# Nanobody variants against an ester cyclase

The target is an ester cyclase from Pseudomonadota.

Target sequence: MSQPGNATANSHRALIQQAFALQNAHEADALAALHAPDSVFQDIPLQAFPNGHEEMKTLWRDTWASLSNFTMDPDFIIADETGGAASFTMSGTHTGDFPGYPATGNTFSLKGASVIRIVDGKIVEWIDYWSTGDLEQQLQAR

Starting nanobody, numbered sequentially along the chain: EVQLVESGGGLVQAGGSLRLSCVASGITSISPLMAWYRQPPGNERDWVATILGAETFYADSVKGRFTVSRDNAKNTLYLQMNSLEPEDTATYYCWDKSYQIWGQGTLVTVSS

Predicted starting complex, target first:
């Protein structure tokens, strides 16, 4: 009798959903706790490559301080035994200084994706992809 | 005025248990997102546990020993602390995300 994969994939999907929920709640400590101690977090468009949980939390808190009501709302999540991927819409209001951009007061809404690896119930890799060009255009509008 | 008041702290021997309560007043319901933090003597405030709706999250140092829960009818957040260690000695604070308020803290001292 074989029951391959489905329970693990469901648990990985749930973990990814929890990570987005904690991100949207701006709960850096709880979000970091979903990551292994040596997890690799990368925001490719920002070229942000924090080393360890404290730098990850600093990156997240700085982002949330600069972008009021910042959310990354997933609309599609797929997972398997090794991790998963998600597409999301990220949005917020540019109320603080974001890297390279003094506050504009403008809102934004743009698409992005995350690629995730999971080992032993912990995130070991989380990589975000989105468009700096789209963001810049929306922050400079009007 | 919204206030959070922690209680249940005290002196306990290593291996023992305590249950902390955090009662909210001045509101009709506690927020879906609440947390426990602790401040060991002479150190910074450390995260302990978070509850977000029905989901719970724990610092690695307390996972398996501590349980966060809530009673919405009593506007109360709980922290059940089992298998206490001297390193758990700290002032424990309740935090409510929606109101961005802290309680005044309750001291837990774990003797060896």
């Amino acid at each position: 009798m074989s029951q391959p994969g489905n329970a693990t994939a469901n648990s990985h999907r749930a973990l990814i959903q929890q990570a987005f929920a904690l991100q949207n709640a701006h709960e850096a400590d709880a979000l970091a706790a979903l990551h292994a101690p040596d997890s690799v977090f990368q925001d490719i468009p920002l070229q942000a490559f924090p080393n360890g949980h404290e730098e990850m939390k600093t990156l997240w808190r700085d982002t949330w301080a600069s972008l009021s009501n910042f959310t990354m709302d997933p609309d599609f999540i797929i997972a398997d035994e090794t991790g998963g991927a998600a597409s999301f819409t990220m949005s917020g209001t540019h109320t603080g200084d974001f890297p390279g951009y003094p506050a504009t007061g403008n809102t934004f809404s743009l698409k992005g994706a995350s690629v995730i690896r999971i080992v032993d119930g912990k995130i070991v890799e989380w990589i975000d992809y989105w468009s700096t060009g789209d963001l810049e255009q929306q922050l400079q509008a009007r | 005025e919204v206030q959070l008041v922690e209680s249940g702290g005290g002196l306990v021997q290593a291996g023992g248990s305590l249950r902390l309560s955090c009662v909210a007043s001045g509101i009709t319901s506690i927020s879906p997102l609440m947390a426990w933090y602790r401040q060991p003597p002479g150190n910074e405030r450390d995260w302990v546990a978070t509850i977000l709706g029905a989901e719970t999250f724990y610092a690695d140092s307390v996972k398996g020993r501590f349980t966060v829960s809530r009673d919405n009818a009593k506007n109360t957040l709980y922290l059940q602390m089992n298998s206490l260690e001297p390193e758990d000695t700290a002032t424990y604070y309740c935090w409510d995300k929606s109101y961005q308020i802290w309680g005044q803290g309750t001291l837990v001292t774990v003797s060896s």

All structures are computed, and every effect comes from comparing predicted interfaces, not from measurement.

## 1. T50→F

The edit T50→F in CDR2 is predicted to diminish binding relative to the starting design, which serves as the reference. Binder T50 rests against A30 on a target helix. Phenylalanine may be too bulky for that spot, although the variant's placement is too uncertain to show a clash.

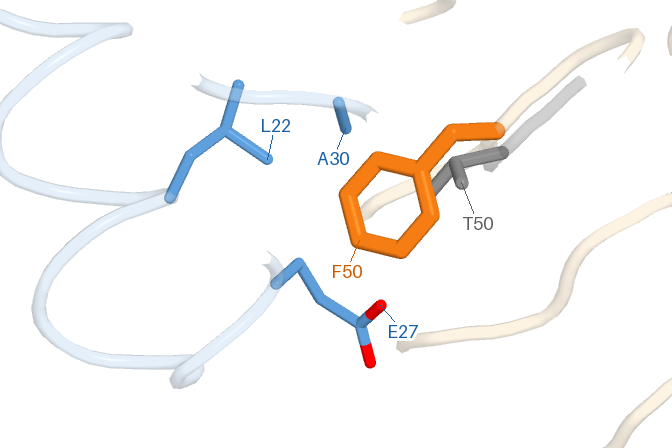
T50→F near target L22, E27 and A30, with the old side chain gray, the new one orange and target residues blue. Only one of the repeated predictions is pictured each time, with dashes for its possible hydrogen bonds; some don't hold up in repeat predictions, and the text doesn't count them.

## 2. L33→I/L52→I/E55→L

Together, L33→I/L52→I/E55→L are predicted to destabilize the complex. In the reference, L33 in CDR1 touches target A25 and E27, while in CDR2, L52 meets target A21 and E55 hydrogen-bonds to target Q18. The edits reshape two hydrophobic side chains and remove a carboxylate. No reliable pose emerges, and their effects cannot be separated.

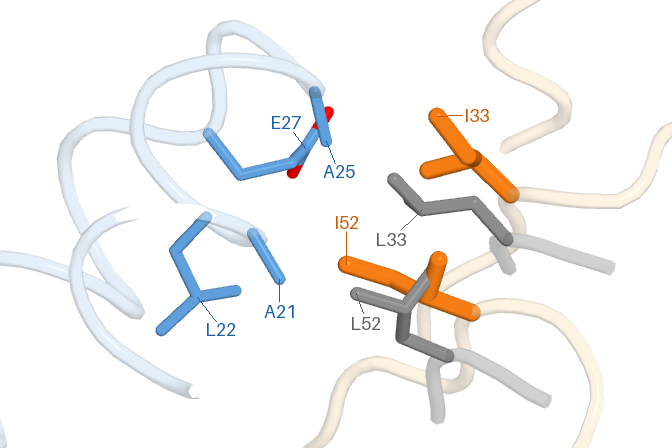
L33→I and L52→I with target A21, L22, A25 and E27.

## 3. L52→I/E55→Q/F57→I

Predicted binding diminishes with the CDR2 edits L52→I/E55→Q/F57→I. Besides altering the residues facing target A21 and Q18, they remove the F57 ring, which lies across target Q18, L22, A30 and L34. Poorer hydrophobic coverage is plausible, but with three edits and an uncertain pose, no single cause can be assigned.

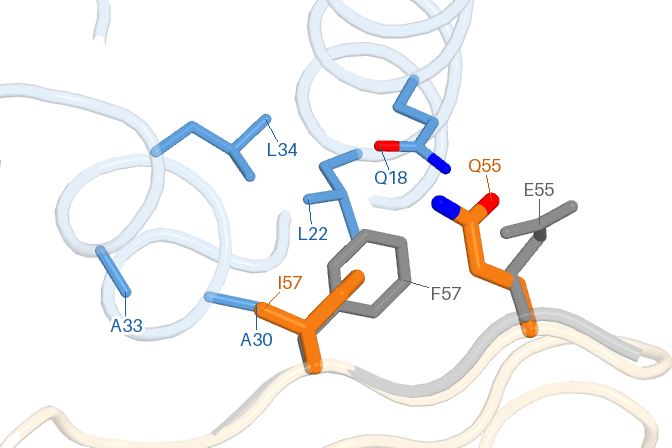
F57→I and E55→Q with target Q18, L22, A30, A33 and L34, the variant overlaid on the reference pose.

## 4. K97→L

In CDR3, K97→L is predicted to destabilize the complex. The reference lysine donates a hydrogen bond to the backbone of H26, in a target loop. A leucine side chain has no donor, which may explain why the variant finds no well-defined position on the target.

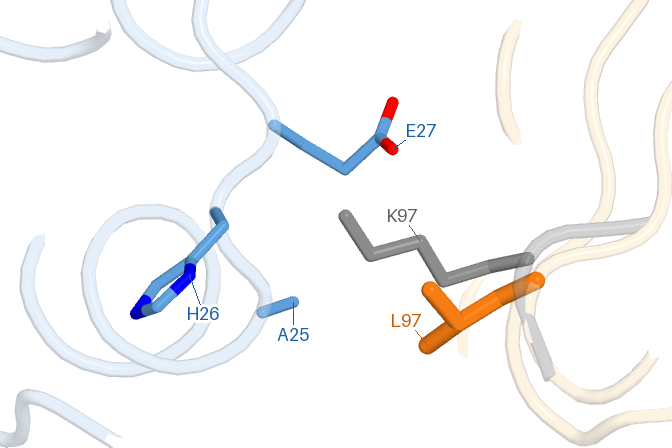
K97→L with target A25, H26 and E27, the variant overlaid on the reference pose.

## 5. L33→K

The variant L33→K is predicted to diminish binding. Binder L33 lies against target A25 and E27, and a lysine could in principle pair with that glutamate. The model gives no dependable pose to support such a pairing. A long, charged side chain may fit poorly here.

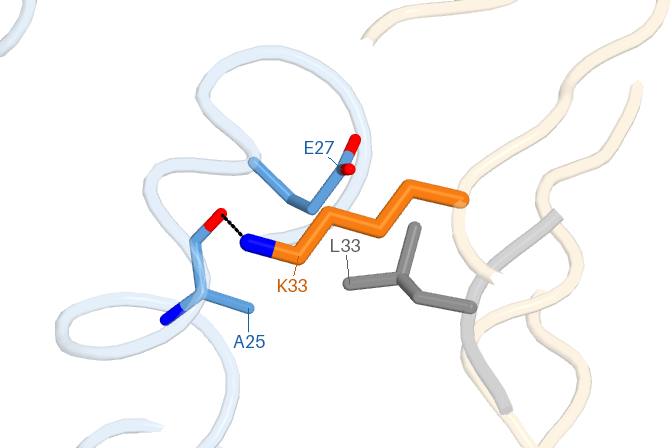
L33→K beside target A25 and E27.

## 6. K97→S

A less stable complex is predicted for K97→S. Serine can donate a hydrogen bond, but it is uncharged and probably too short to reach the target H26 backbone as lysine does. Its own contacts remain unresolved.

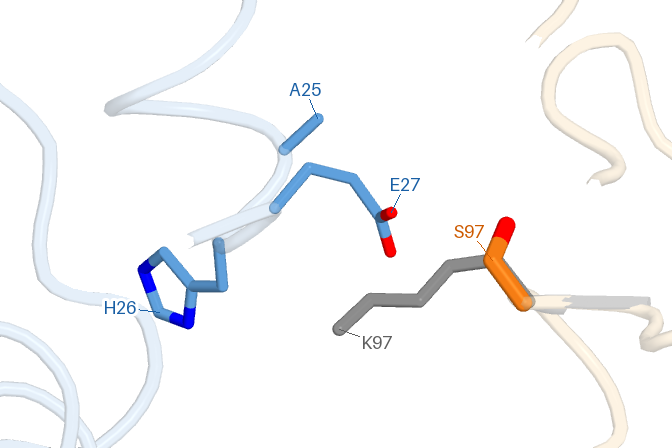
K97→S with target A25, H26 and E27, the variant superimposed on the reference pose.

## 7. F57→I

On its own, F57→I is predicted to diminish binding. The reference ring spans target Q18, L22, A30 and L34, joining two helical segments. Isoleucine is also hydrophobic, but smaller and branched. The variant's pose is uncertain, yet the outcome suggests that this patch favors a broad, flat side chain.

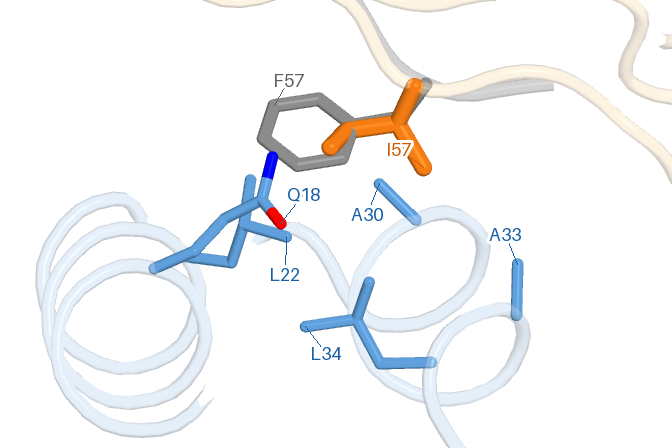
F57→I with target Q18, L22, A30, A33 and L34.

## 8. K97→H

Introducing K97→H is predicted to destabilize the complex, and the nanobody cannot be placed reliably. Histidine offers a donor for the target H26 backbone, but is shorter, more rigid and mostly neutral. Taken with leucine and serine, this points to a need for lysine's reach, its charge, or both.

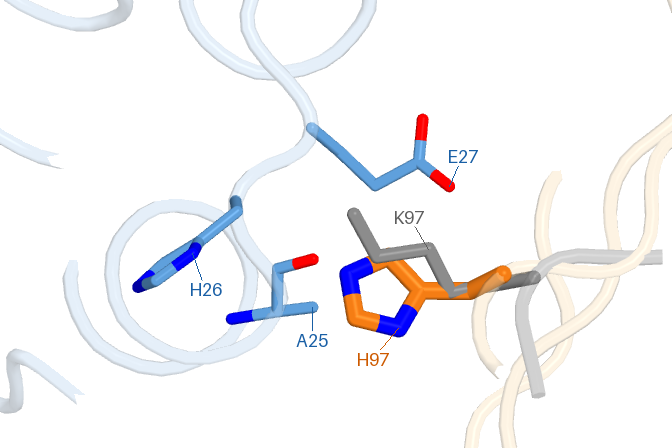
K97→H beside target A25, H26 and E27.

## 9. L33→Y

With L33→Y, binding is predicted to diminish. A large aromatic ring replaces the leucine that touches target A25 and E27. Crowding is a reasonable inference, though the modelled pose is too doubtful to confirm it.

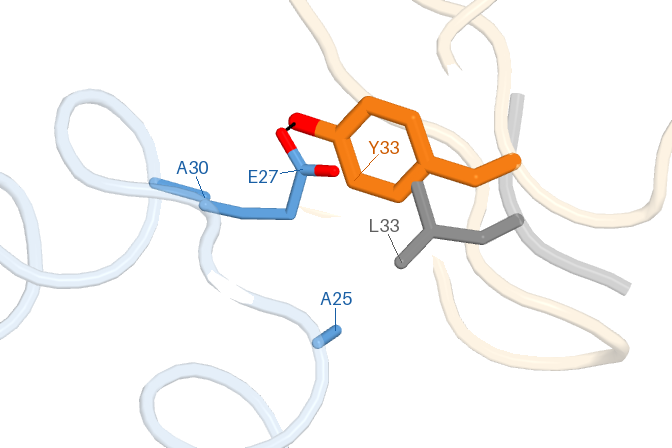
L33→Y near target A25, E27 and A30.

## 10. E55→Q

The conservative edit E55→Q is predicted to destabilize the complex. Binder E55 hydrogen-bonds to target Q18, and glutamine could do likewise while dropping the negative charge. No trustworthy pose is obtained, so the contacts do not explain the result. The starting design remains the reference.

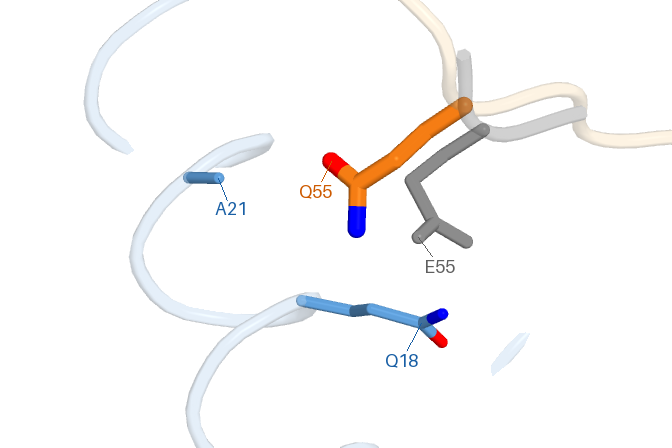
E55→Q beside target Q18 and A21.

## 11. L33→V

The edit L33→V is predicted to boost binding greatly. Valine gives up leucine's contact with target A25 but keeps the one with E27, and binder K97 now also packs against target H26 and E27. The shorter side chain may let this loop settle closer to CDR3, which would also fit the outcomes for the longer lysine and tyrosine. This variant becomes the reference.

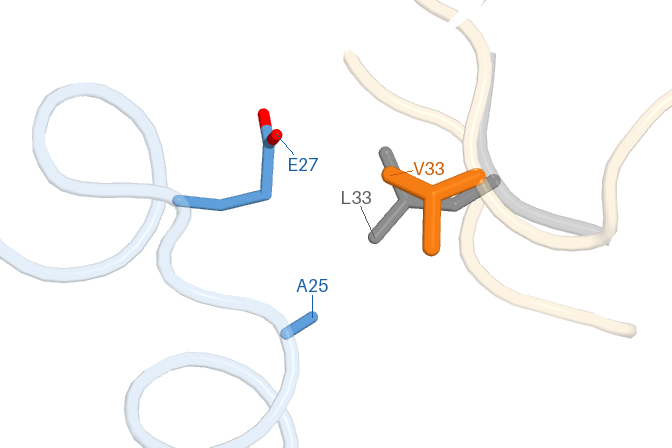
L33→V beside target A25 and E27.

## 12. A54→D

Adding A54→D in CDR2 is predicted to stabilize the complex further. Neither alanine nor aspartate makes a persistent contact with the target, so direct interactions do not account for the gain. An effect on the shape of CDR2 is possible but untested. The edit is carried forward with V33 in the new reference.

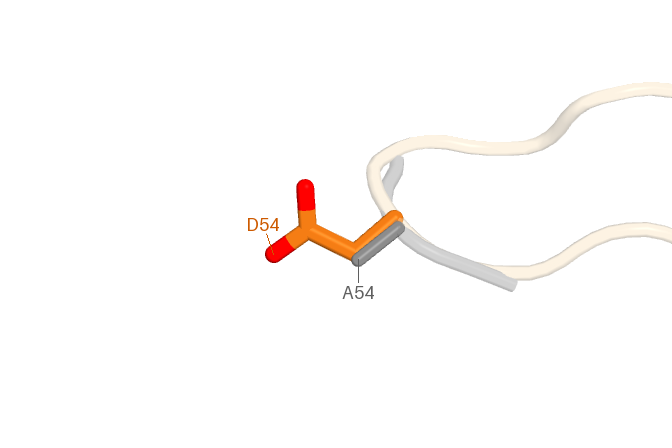
A54→D, with no target residue near enough to be drawn.

## 13. V33→L

The reversion V33→L is predicted to diminish binding sharply. Leucine regains target A25 while still touching E27, but binder L52 loses its own contact with A25, and binder K97 no longer packs against target H26 and E27. The extra bulk apparently holds neighboring residues off the surface, so one added contact comes at a wider cost. The reference keeps valine.

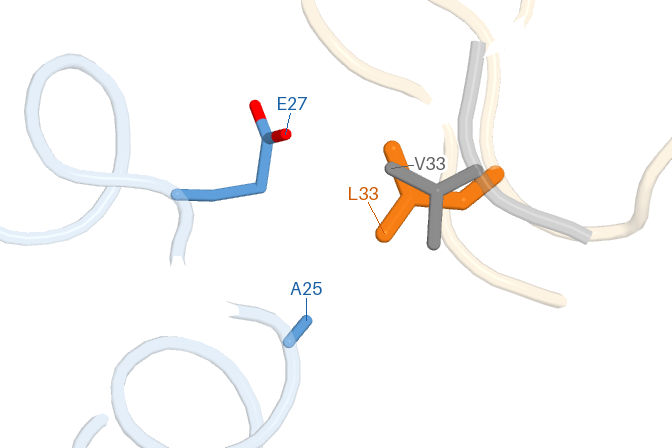
V33→L beside target A25 and E27.

## 14. E55→D/F57→R/K97→Q

The combination E55→D/F57→R/K97→Q is predicted to destabilize the complex. In the reference, E55 hydrogen-bonds to target Q18, F57 covers the patch around target L22 and L34, and K97 engages the target H26 backbone and forms a salt bridge with E27.

The variant docks differently. Binder D55 hydrogen-bonds to and packs against target Y101, but sits near the like-charged target E136. Binder R57 touches Y101 and hydrogen-bonds to the target G100 backbone, while binder Q97 meets target F98. These new contacts seem not to compensate for the old ones, and the reference is unchanged.

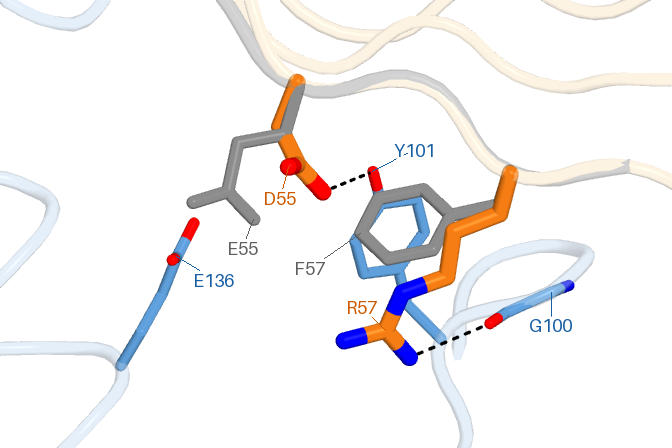
F57→R and E55→D with target G100, Y101 and E136, the reference binder overlaid on the new pose.

## 15. Q100→K

Predicted binding is essentially unchanged by Q100→K in CDR3. Neither side chain engages the target consistently, so the added positive charge has no evident partner. The reference retains glutamine.

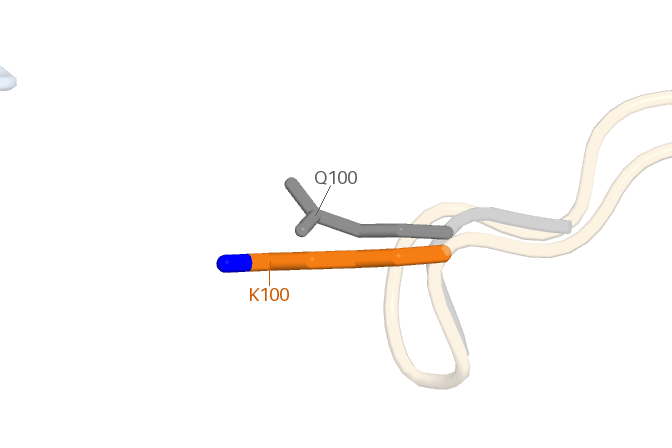
Q100→K, with no target residue within drawing range.

## 16. P32→E/E55→L/Y99→H

Jointly, P32→E/E55→L/Y99→H are predicted to boost binding. Binder positions 32 in CDR1 and 99 in CDR3 make no lasting target contact before or after. Binder L55 still lies against target Q18 but cannot form glutamate's hydrogen bond, and binder K97 loses its packing against target H26.

The contacts offer no clear reason for the gain, and no edit can be credited alone. They do show that the hydrogen bond to Q18 is dispensable in this background. All three edits enter the reference.

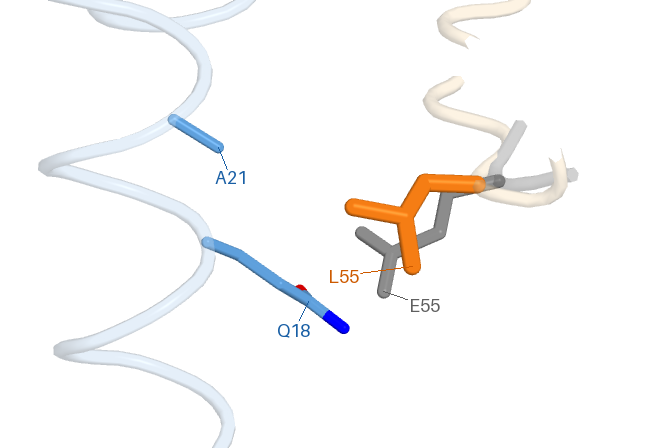
E55→L beside target Q18 and A21.

## 17. L52→Y

Strong destabilization of the complex is predicted for L52→Y. Both leucine and tyrosine touch target A21 and A25, so the identity of the partners does not explain the loss. A rigid ring with a polar tip may fit less snugly against these two helical alanines. Leucine stays in the reference.

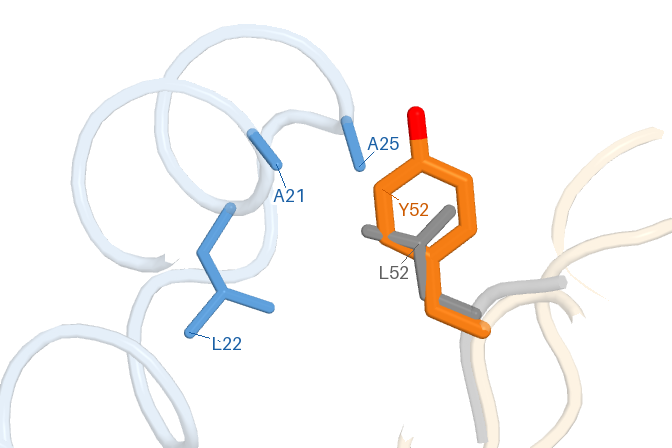
L52→Y with target A21, L22 and A25.

## 18. V33→L

In the updated reference, V33→L is again predicted to diminish binding substantially. Leucine touches only target E27, as valine does, while binder K97 loses its packing against that glutamate. The recurrence supports the inference that a larger residue at binder position 33 disturbs the fit between K97 and the target loop. The edit is not kept.

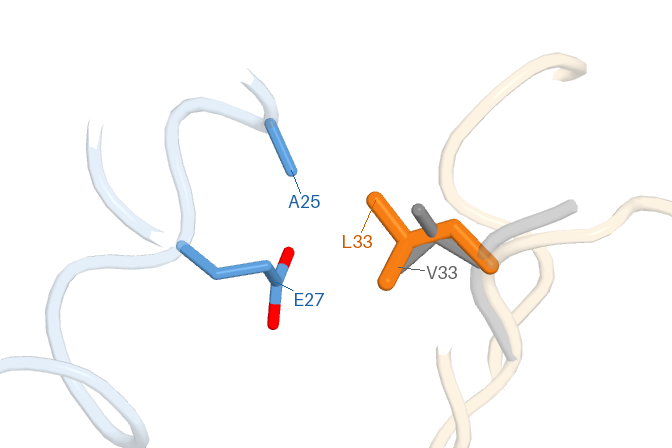
V33→L with target A25 and E27.

## Final design and target preferences

The best design overall is variant 16, carrying P32→E/L33→V/A54→D/E55→L/Y99→H. It is predicted to bind far better than the starting nanobody, with a confidently modelled interface.

Final sequence: EVQLVESGGGLVQAGGSLRLSCVASGITSISEVMAWYRQPPGNERDWVATILGDLTFYADSVKGRFTVSRDNAKNTLYLQMNSLEPEDTATYYCWDKSHQIWGQGTLVTVSS

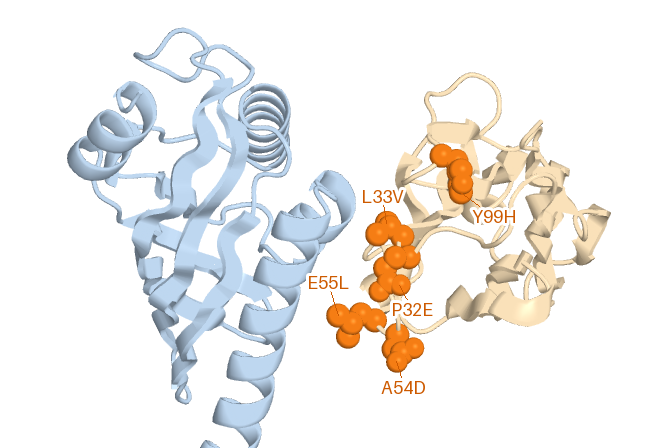
The final complex, with the target pale blue, the binder pale orange and side chains that differ from the start as orange spheres.

The predictions favor hydrophobic side chains of the right shape over the target's helices: an aromatic F57 across Q18, L22, A30 and L34, and an aliphatic L52 against A21 and A25. At the target's H26 and E27 loop, they favor a compact V33 together with the long, positively charged K97, which supplies a backbone hydrogen bond and a salt bridge.

Three binder framework residues also carry the interface, although none is varied here. Y37 hydrogen-bonds to target D29, W47 covers target D29, A30 and A33, and D60 forms a salt bridge with K122 on a target strand. Binder L55 against target Q18 is favored only as part of a combination with E32 and H99, and D54 helps without a steady contact.

The predictions argue against leucine, lysine or tyrosine at binder position 33, phenylalanine at 50, tyrosine at 52, isoleucine at 57, and the tested replacements of K97. Above all, they favor keeping position 33 small enough for its neighbors to reach the target.